Mutating a nanobody against AFR556Wp

The target was AFR556Wp, a protein from Eremothecium, and the sequence used may represent just one domain of it: MLRNCLSRGVFVRRFGTPAPKVYQLEEIRRLVRQPAADKVLVDVREPAELRECKLPNAINLPLKTYPAALSLSEEEFKKVFGIDKPSPEKELIFFCQAGVRAEAAQDLANSYGYEKTAVWPGSMKEWLAHGGGENV

The starting binder was a 116-residue nanobody: EVQLQASGGGLVQAGGSLRLSCAASRSILSSLYMGWYRQAPGKQRELVASITSDGITNYPDSVKGRFAISRDNAENTVYLQMNSLKPEDTAVYYCNTLWDDGRLFWGQGTQVTVSS

Here is the predicted structure of the unmutated complex.
């Protein structure tokens, strides 16, 4: 792939910008076992997908229902989601079922001022394939 | 794959108006969300308008009342009407869309320059 150089902001993110941080399954397992105060696991699947299996200690920001969730004020976010809006100082680690929505969510979060973002591309598909889903 | 083409930028005097267009290569009936963003030299990209598939719009205070986003499903196009332009609105403007398959697509930028 040839990312355009020097073109407007879209290509700045693709060209000359470091690749987004990627989490591997074992790193996710460690965070599930021992949550870190500066890191938030964000499940961007729709609520029906979580009813059968979900990751402990993750917040759910359904991407298709609420694509602009992180643009809401702290007060509005709390009213909609029932939890405090994550601080921009925290690292948000996005995952979904198979990784596609997580990439979009990470990109959108950057647009709302969240600079510490990462993705877990393997997502719940990888979790379930490697025995993780039996613990939820 | 969805391609977005942003256009309508140019040079305009302060107080003037411009209308930006973001044309999609596929029917925007499949779009869950369309957004307009801008990036000025030396600044971070910021959201200036968004619209959901059910027509809910959002604007930051810096442009509220001056900018209006709208969508035209028949033309597969999203517009940004910019009124009462100020020199601080000078930036490259970009559009994006979140498609119903969960992918996010960005268009190329269009330059808006507001002179005093």
């Amino acid at each position: 792939m040839l990312r355009n150089c020097l073109s407007r902001g879209v290509f700045v993110r693709r060209f000359g910008t470091p690749a987004p941080k990627v989490y591997q399954l074992e790193e996710i397992r460690r965070l599930v076992r021992q949550p870190a105060a500066d890191k938030v696991l964000v499940d961007v699947r729709e609520p029906a997908e979580l009813r059968e299996c979900k990751l402990p200690n993750a917040i759910n920001l359904p991407l298709k229902t609420y694509p602009a969730a992180l643009s809401l004020s702290e007060e509005e976010f709390k009213k909609v989601f029932g939890i405090d809006k994550p601080s921009p100082e925290k690292e948000l680690i996005f995952f979904c079922q198979a990784g596609v929505r997580a990439e979009a969510a990470q990109d959108l979060a950057n647009s709302y001022g969240y600079e510490k973002t990462a993705v877990w591309p393997g997502s719940m598909k990888e979790w379930l394939a490697h025995g993780g889903g039996e613990n939820v | 794959e969805v391609q977005l083409q942003a256009s309508g930028g140019g040079l305009v005097q302060a107080g003037g108006s411009l209308r930006l267009s973001c044309a999609a290569s596929r029917s925007i009936l499949s779009s869950l969300y369309m957004g307009w963003y801008r990036q000025a030299p030396g600044k971070q990209r910021e959201l200036v308008a968004s619209i959901t598939s059910d027509g809910i719009t959002n604007y930051p205070d810096s442009v509220k009342g001056r900018f209006a986003i709208s969508r035209d499903n028949a033309e597969n196009t999203v517009y940004l009407q910019m009124n009462s332009l100020k020199p601080e609105d000078t930036a490259v403007y970009y559009c994006n869309t979140l498609w119903d398959d969960g992918r996010l697509f960005w268009g190329q930028g269009t330059q808006v320059t507001v002179s005093s």

The site combined helices and loops, with a greasy patch formed by the target's Leu63, Pro67, Ala104 and Leu108, and polar groups from its Lys64, Asp107, Ser111, Tyr112 and Glu115. The nanobody approached with CDR1, CDR3 and part of its framework. Numbering runs sequentially along each chain and follows no antibody scheme.

Every structure and every effect on binding was computed, and none was measured. Each mutant was built from and compared with the reference, the best design up to that point.

1. The first mutant carried L32R and Y33K in CDR1, and computed binding went down sharply. The binder's Leu32 had rested against the target's Lys64, while its Tyr33 lay on the target's Pro67 and hydrogen-bonded to Tyr112. The mutant could not be placed reliably. Adding positive charge beside a lysine and a nonpolar ring may have been the problem.

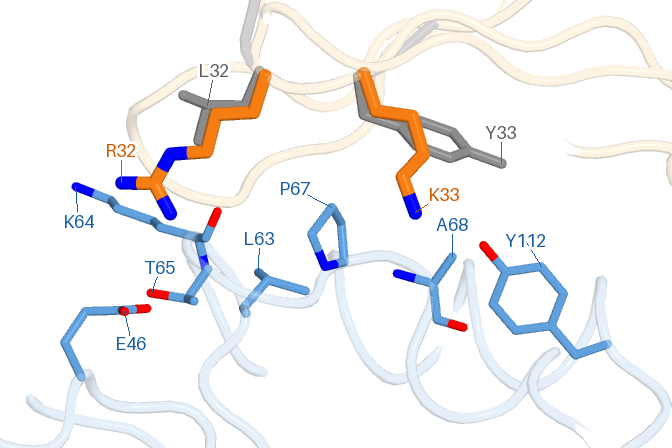
Y33K and L32R overlaid on the reference pose near the target's Lys64, Pro67 and Tyr112, with old side chains gray, new ones orange and target residues blue. Here and below, any dashes link polar atoms that lie close in one sampled model; the discussion ignores those that don't recur across predictions.

2. With L98Y and G102Q in CDR3, the mutant ranked far lower. The binder's Leu98 had nestled against the target's Leu63 and Pro67, and its Gly102 had skimmed the surface around the target's Val100, Arg101 and Ala104. No dependable pose emerged. Both replacements were larger, so crowding was a plausible cause.

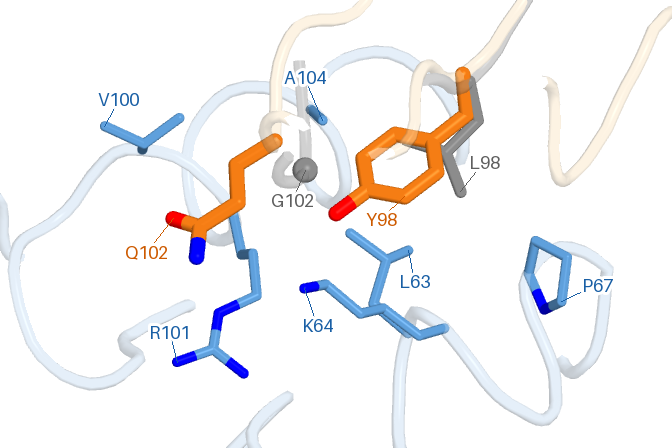
L98Y and G102Q overlaid on the reference pose, with the target's Leu63, Pro67, Val100 and Arg101.

3. Y33L in CDR1, together with I56S in CDR2, was favored by the calculation. The binder's Leu33 gave up the hydrogen bond to the target's Tyr112 but covered Ala68 as well as Pro67, small nonpolar residues that suit an aliphatic partner. Binder position 56 made no lasting contact in either form, while the framework's Arg45 gained a salt bridge to the target's Asp107. Leu33 seemed the likelier contributor, though it was not tested alone. This mutant became the reference.

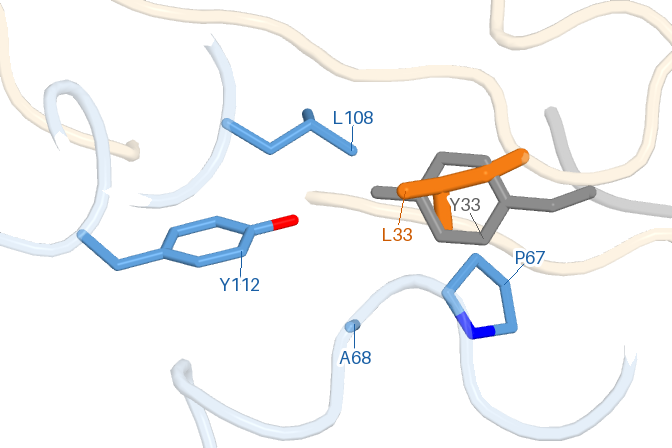
Y33L beside the target's Pro67, Ala68, Leu108 and Tyr112.

4. Next came L98W and G102R, and computed binding fell steeply. The binder's Leu98 had leaned on the target's Leu63, with Gly102 just brushing the surface nearby, and the new arrangement was too uncertain to interpret. Tryptophan may have been too bulky, or the added arginine may have been repelled by the target's Arg101.

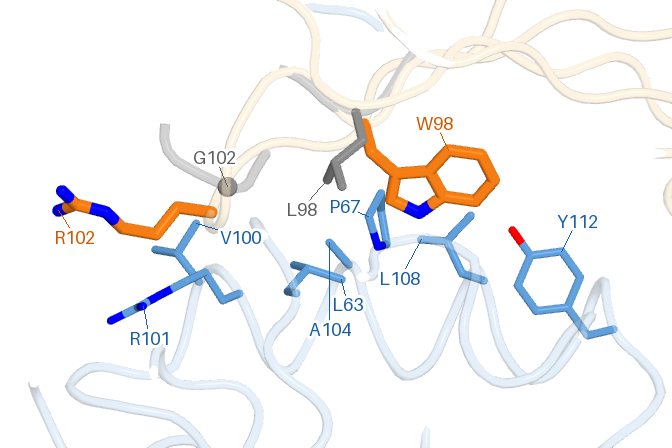
L98W and G102R overlaid on the reference pose, around the target's Leu63, Pro67 and Arg101.

5. The combination of L33N, N58Y, G102A and F105V was strongly disfavored by the calculation. In the reference, the binder's Leu33 covered the target's Pro67 and Ala68, and its Asn58 hydrogen-bonded to the target's Ser71. Its Gly102 made only glancing contact, and Phe105 nothing steady. The mutant found no convincing pose. A polar amide would be a poor substitute for leucine on that nonpolar patch, but the blame could not be assigned to one mutation.

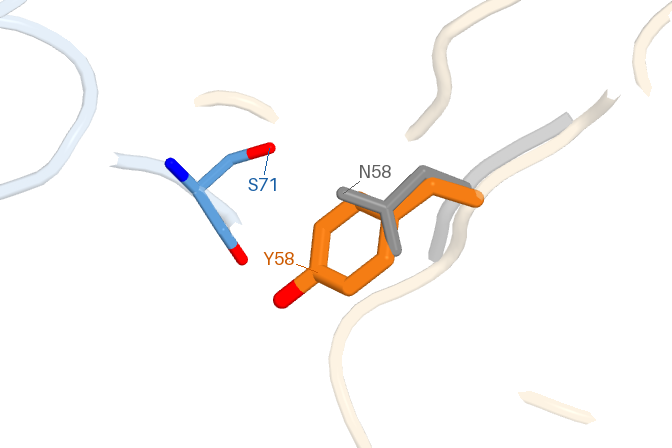
N58Y overlaid on the reference pose next to the target's Ser71.

6. The single mutation L104I ranked far lower. The binder's Leu104 had lain along a target helix, against Ala104, Asp107 and Leu108, and isoleucine kept only Ala104 and Leu108. The framework suffered too: Arg45 lost its salt bridge and Trp106 its packing with the target's Asp107, and Gln44 its packing with the target's Glu115. Because the two side chains are isomers, shape probably mattered here, with branching close to the backbone unsettling the fit.

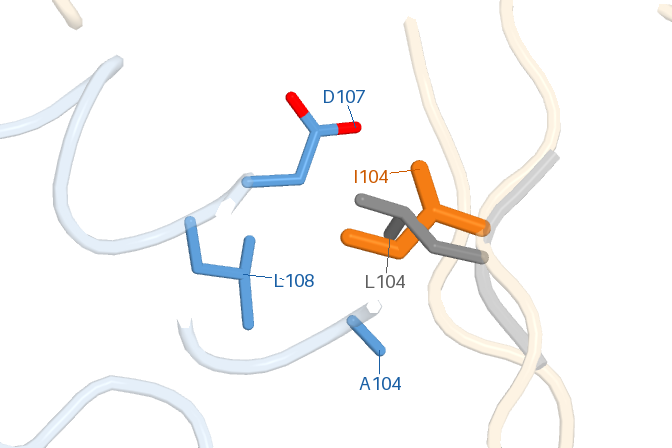
L104I against the target's Ala104, Asp107 and Leu108.

7. When L32F was made alone, computed binding went down. The binder's Phe32 sat against the target's Lys64 just as leucine had, so the contacts did not explain the loss. The flat ring may simply have fitted less well.

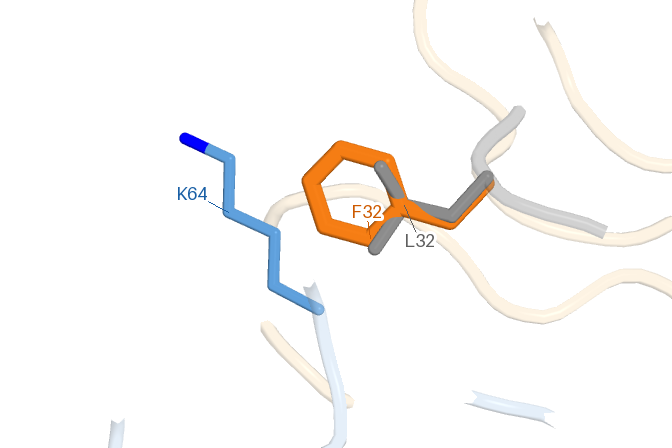
L32F beside the target's Lys64.

8. T52E, in CDR2, left the ranking essentially unchanged. The binder's Thr52 had made no persistent contact, and glutamate only grazed the target's Pro67 and Ala68, which offer a carboxylate no charged partner. The mutation was not kept.

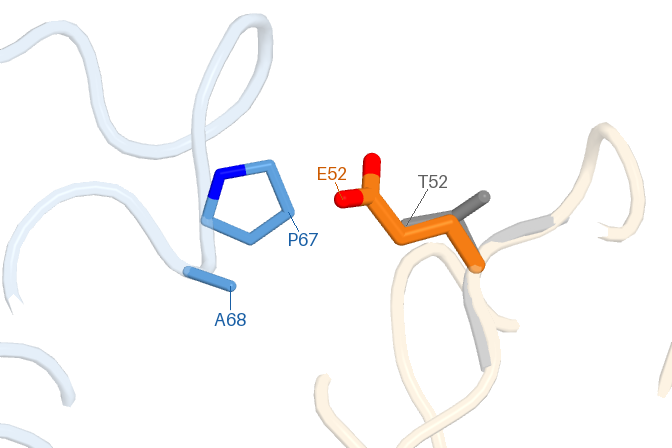
T52E near the target's Pro67 and Ala68.

9. With F105I in CDR3, computed binding went up. Neither side chain engaged the target steadily, so the effect was presumably indirect. In the framework, Tyr37 gained a hydrogen bond to the target's Ser111 and Leu47 settled against the same residue, while Gln44 lost its packing with the target's Glu115 and Trp106 let go of the target's Asp107. This mutant took over as the reference.

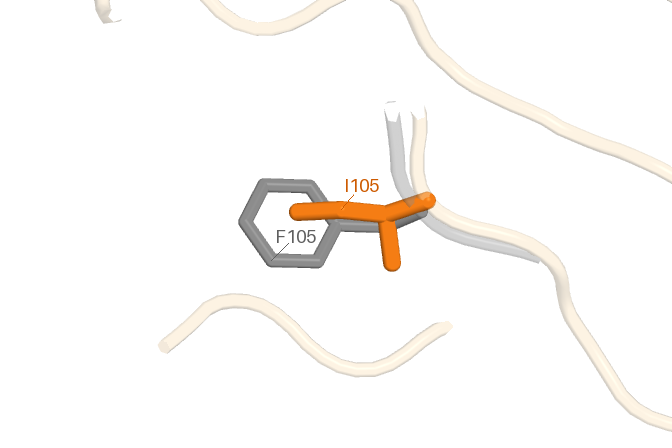
F105I with the earlier binder overlaid on the new pose, and no target residue near enough to draw.

10. A mutant combining L32F, L98T, G102V and L104F ranked much lower. These binder positions had met the target's Lys64, Leu63, the area around Arg101, and the helix bearing Leu108, respectively. The calculation produced no trustworthy complex. L32F had already been costly alone, and reshaping the CDR3 contacts probably added to the loss.

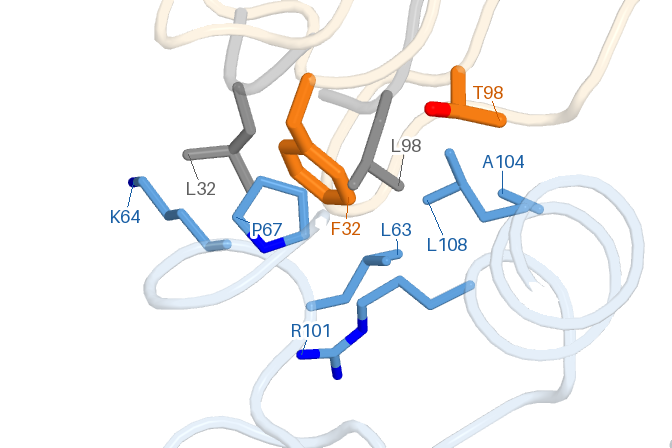
L32F and L98T with the target's Leu63, Lys64 and Pro67.

11. S31I, M34S, N58K and I105F together ranked higher. The binder's Asn58 had only brushed the target's Ser71, whereas the longer, positively charged Lys58 formed a salt bridge with the target's Glu76. The other mutated positions stayed out of steady contact. Elsewhere, the binder's Leu33 regained the target's Ala68, and its Gln44 hydrogen-bonded to the target's Glu115. Its Arg45 traded the salt bridge to the target's Asp107 for a hydrogen bond to the backbone of Phe15, and its Leu47 left the target's Ser111. The Lys58 bridge was an attractive but unproven explanation. All four mutations entered the reference, including the return to Phe105.

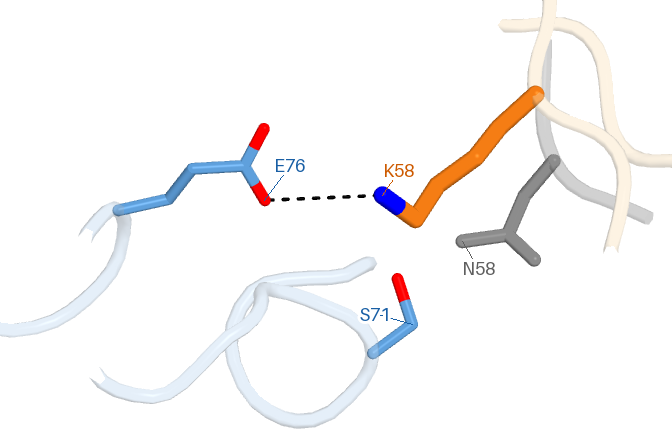
N58K with the target's Ser71 and Glu76.

12. The calculation heavily disfavored the set L32F, N96T, R103Y and L104F. The binder's Arg103 had rested on the target's Val100, its Asn96 had lightly touched the target's Leu108, and its Leu32 and Leu104 had held their usual places. No reliable pose was found. Aromatic rings may have been awkward at these contacts, though only L32F had been tested separately.

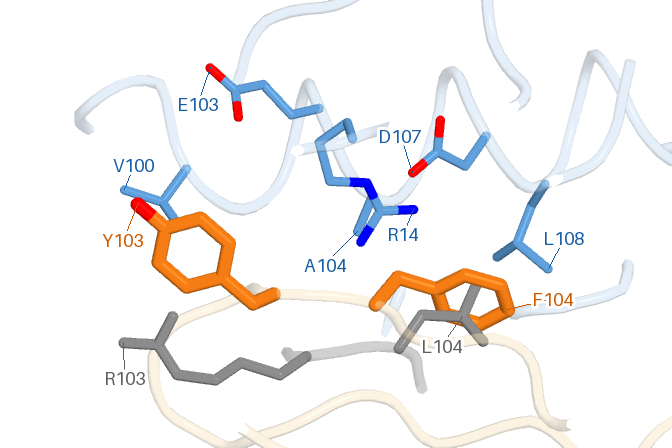
L104F and R103Y near the target's Val100, Ala104, Asp107 and Leu108.

13. For L32W, K58N, R103G and L104M, computed binding dropped a long way. Each replaced a binder residue that touched the target, and the resulting pose was unresolved. Asparagine could not preserve the salt bridge to the target's Glu76, glycine left no side chain to cover its Val100, and both leucine contacts changed shape. Any of these could have contributed.

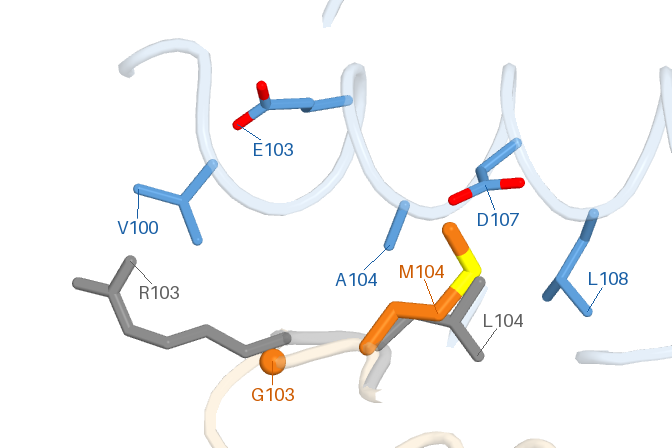
L104M and R103G overlaid on the reference pose, along the target's Val100, Ala104, Asp107 and Leu108.

14. The CDR3 mutations N96L, D101N, G102V and R103S gave a mutant that ranked far below the reference. Some contacts grew: the binder's Leu96 pressed against the target's Leu108, and its Val102 against the target's Leu63, Lys64 and Arg101. However, binder positions 101 and 103 lost touch with the target's Val100. The binder's Leu33 also slipped off the target's Ala68, and its Trp106 lost packing with the target's Gly16 and Asp107. The added bulk may have shifted the binder at the expense of its other contacts.

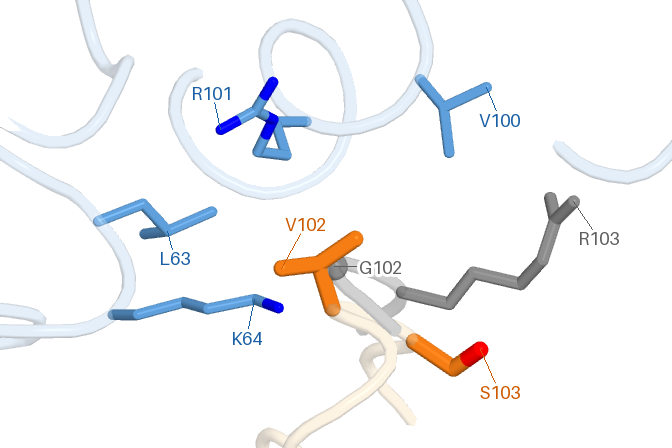
G102V and R103S with the target's Leu63, Lys64, Val100 and Arg101.

15. L33Y and K58N restored two starting residues, and computed binding went down substantially. The binder's Tyr33 recovered its hydrogen bond to the target's Tyr112 and kept Pro67, but gave up Ala68 and Leu108. Its Asn58 lost the bridge to the target's Glu76, and its Trp106 came away from the target's Phe15 and Gly16. This supported the value of Leu33 and Lys58 as a pair, without separating them.

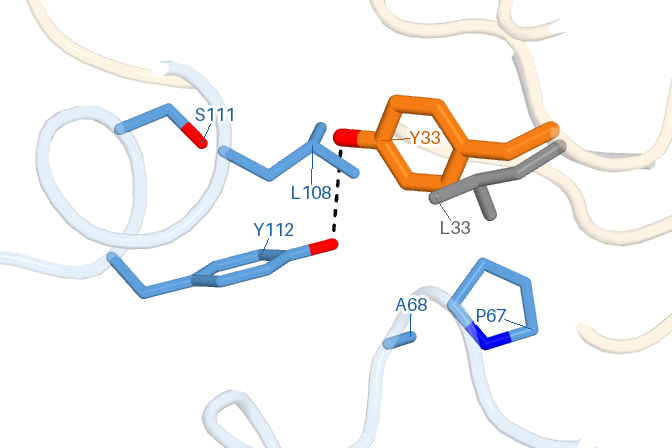
L33Y among the target's Pro67, Ala68, Leu108 and Tyr112.

16. L98D on its own was strongly disfavored by the calculation. The binder's Leu98 had packed against the target's Leu63, and with aspartate the complex could not be modelled with confidence. Burying a carboxylate against a greasy surface would be expensive. Since tyrosine, tryptophan and threonine here had also appeared only in much lower-ranked mutants, the position probably needed both leucine's size and its nonpolar character.

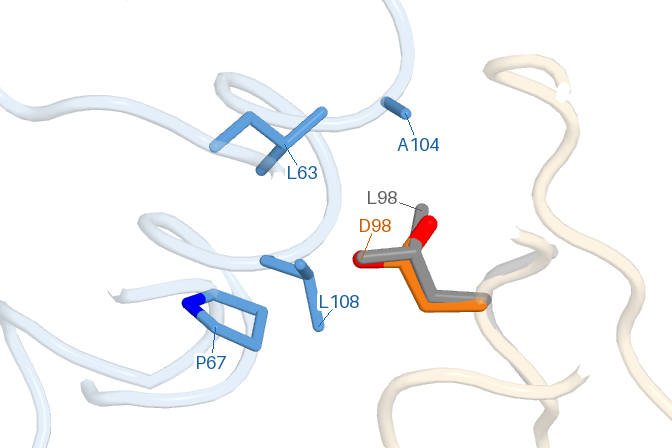
L98D overlaid on the reference pose, near the target's Leu63, Pro67, Ala104 and Leu108.

The best design overall was mutant 11, carrying S31I, Y33L, M34S, I56S and N58K relative to the start. It ranked far higher than the starting nanobody, and its interface was predicted with confidence: EVQLQASGGGLVQAGGSLRLSCAASRSILSILLSGWYRQAPGKQRELVASITSDGSTKYPDSVKGRFAISRDNAENTVYLQMNSLKPEDTAVYYCNTLWDDGRLFWGQGTQVTVSS

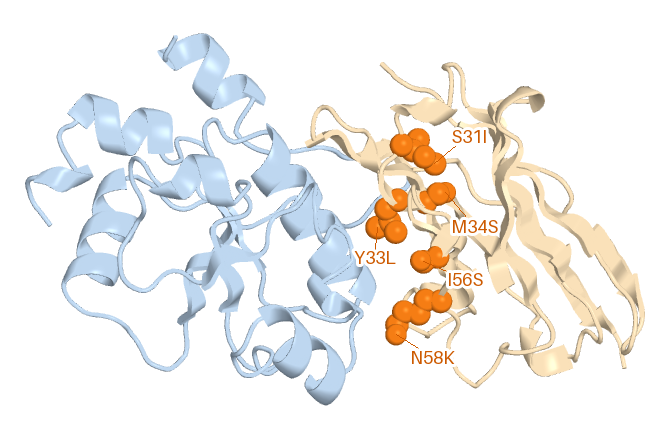
The final complex, with the target pale blue, the binder pale orange and side chains that differ from the start as orange spheres.

On this target, the predictions favored a core of binder leucines: Leu32 against the target's Lys64, Leu33 over Pro67, Ala68 and Leu108, Leu98 against Leu63, and Leu104 along Ala104, Asp107 and Leu108. Single mutations supported positions 32, 98 and 104, while the case for 33 rested on combinations.

Around that core, the favored design placed a positive side chain, Lys58, by the target's Glu76, and the long Arg103 over the target's Val100. Its framework carried much of the rest, with hydrogen bonds from Tyr37, Gln44, Arg45 and Trp106 to the target's Ser111, Glu115, Phe15 backbone and Asp107, respectively. The binder's Trp106 also spread across the target's Phe15 and Gly16, and its Leu47 lay against the target's Tyr112.

The predictions argued against charge at binder position 98, an aromatic ring at 32, and even isoleucine at 104. Every mutant that enlarged the binder's Gly102 also ranked far lower, although that change was never made alone. What the calculation favored was closely fitting aliphatic side chains in the core, with complementary charges and hydrogen bonds around them.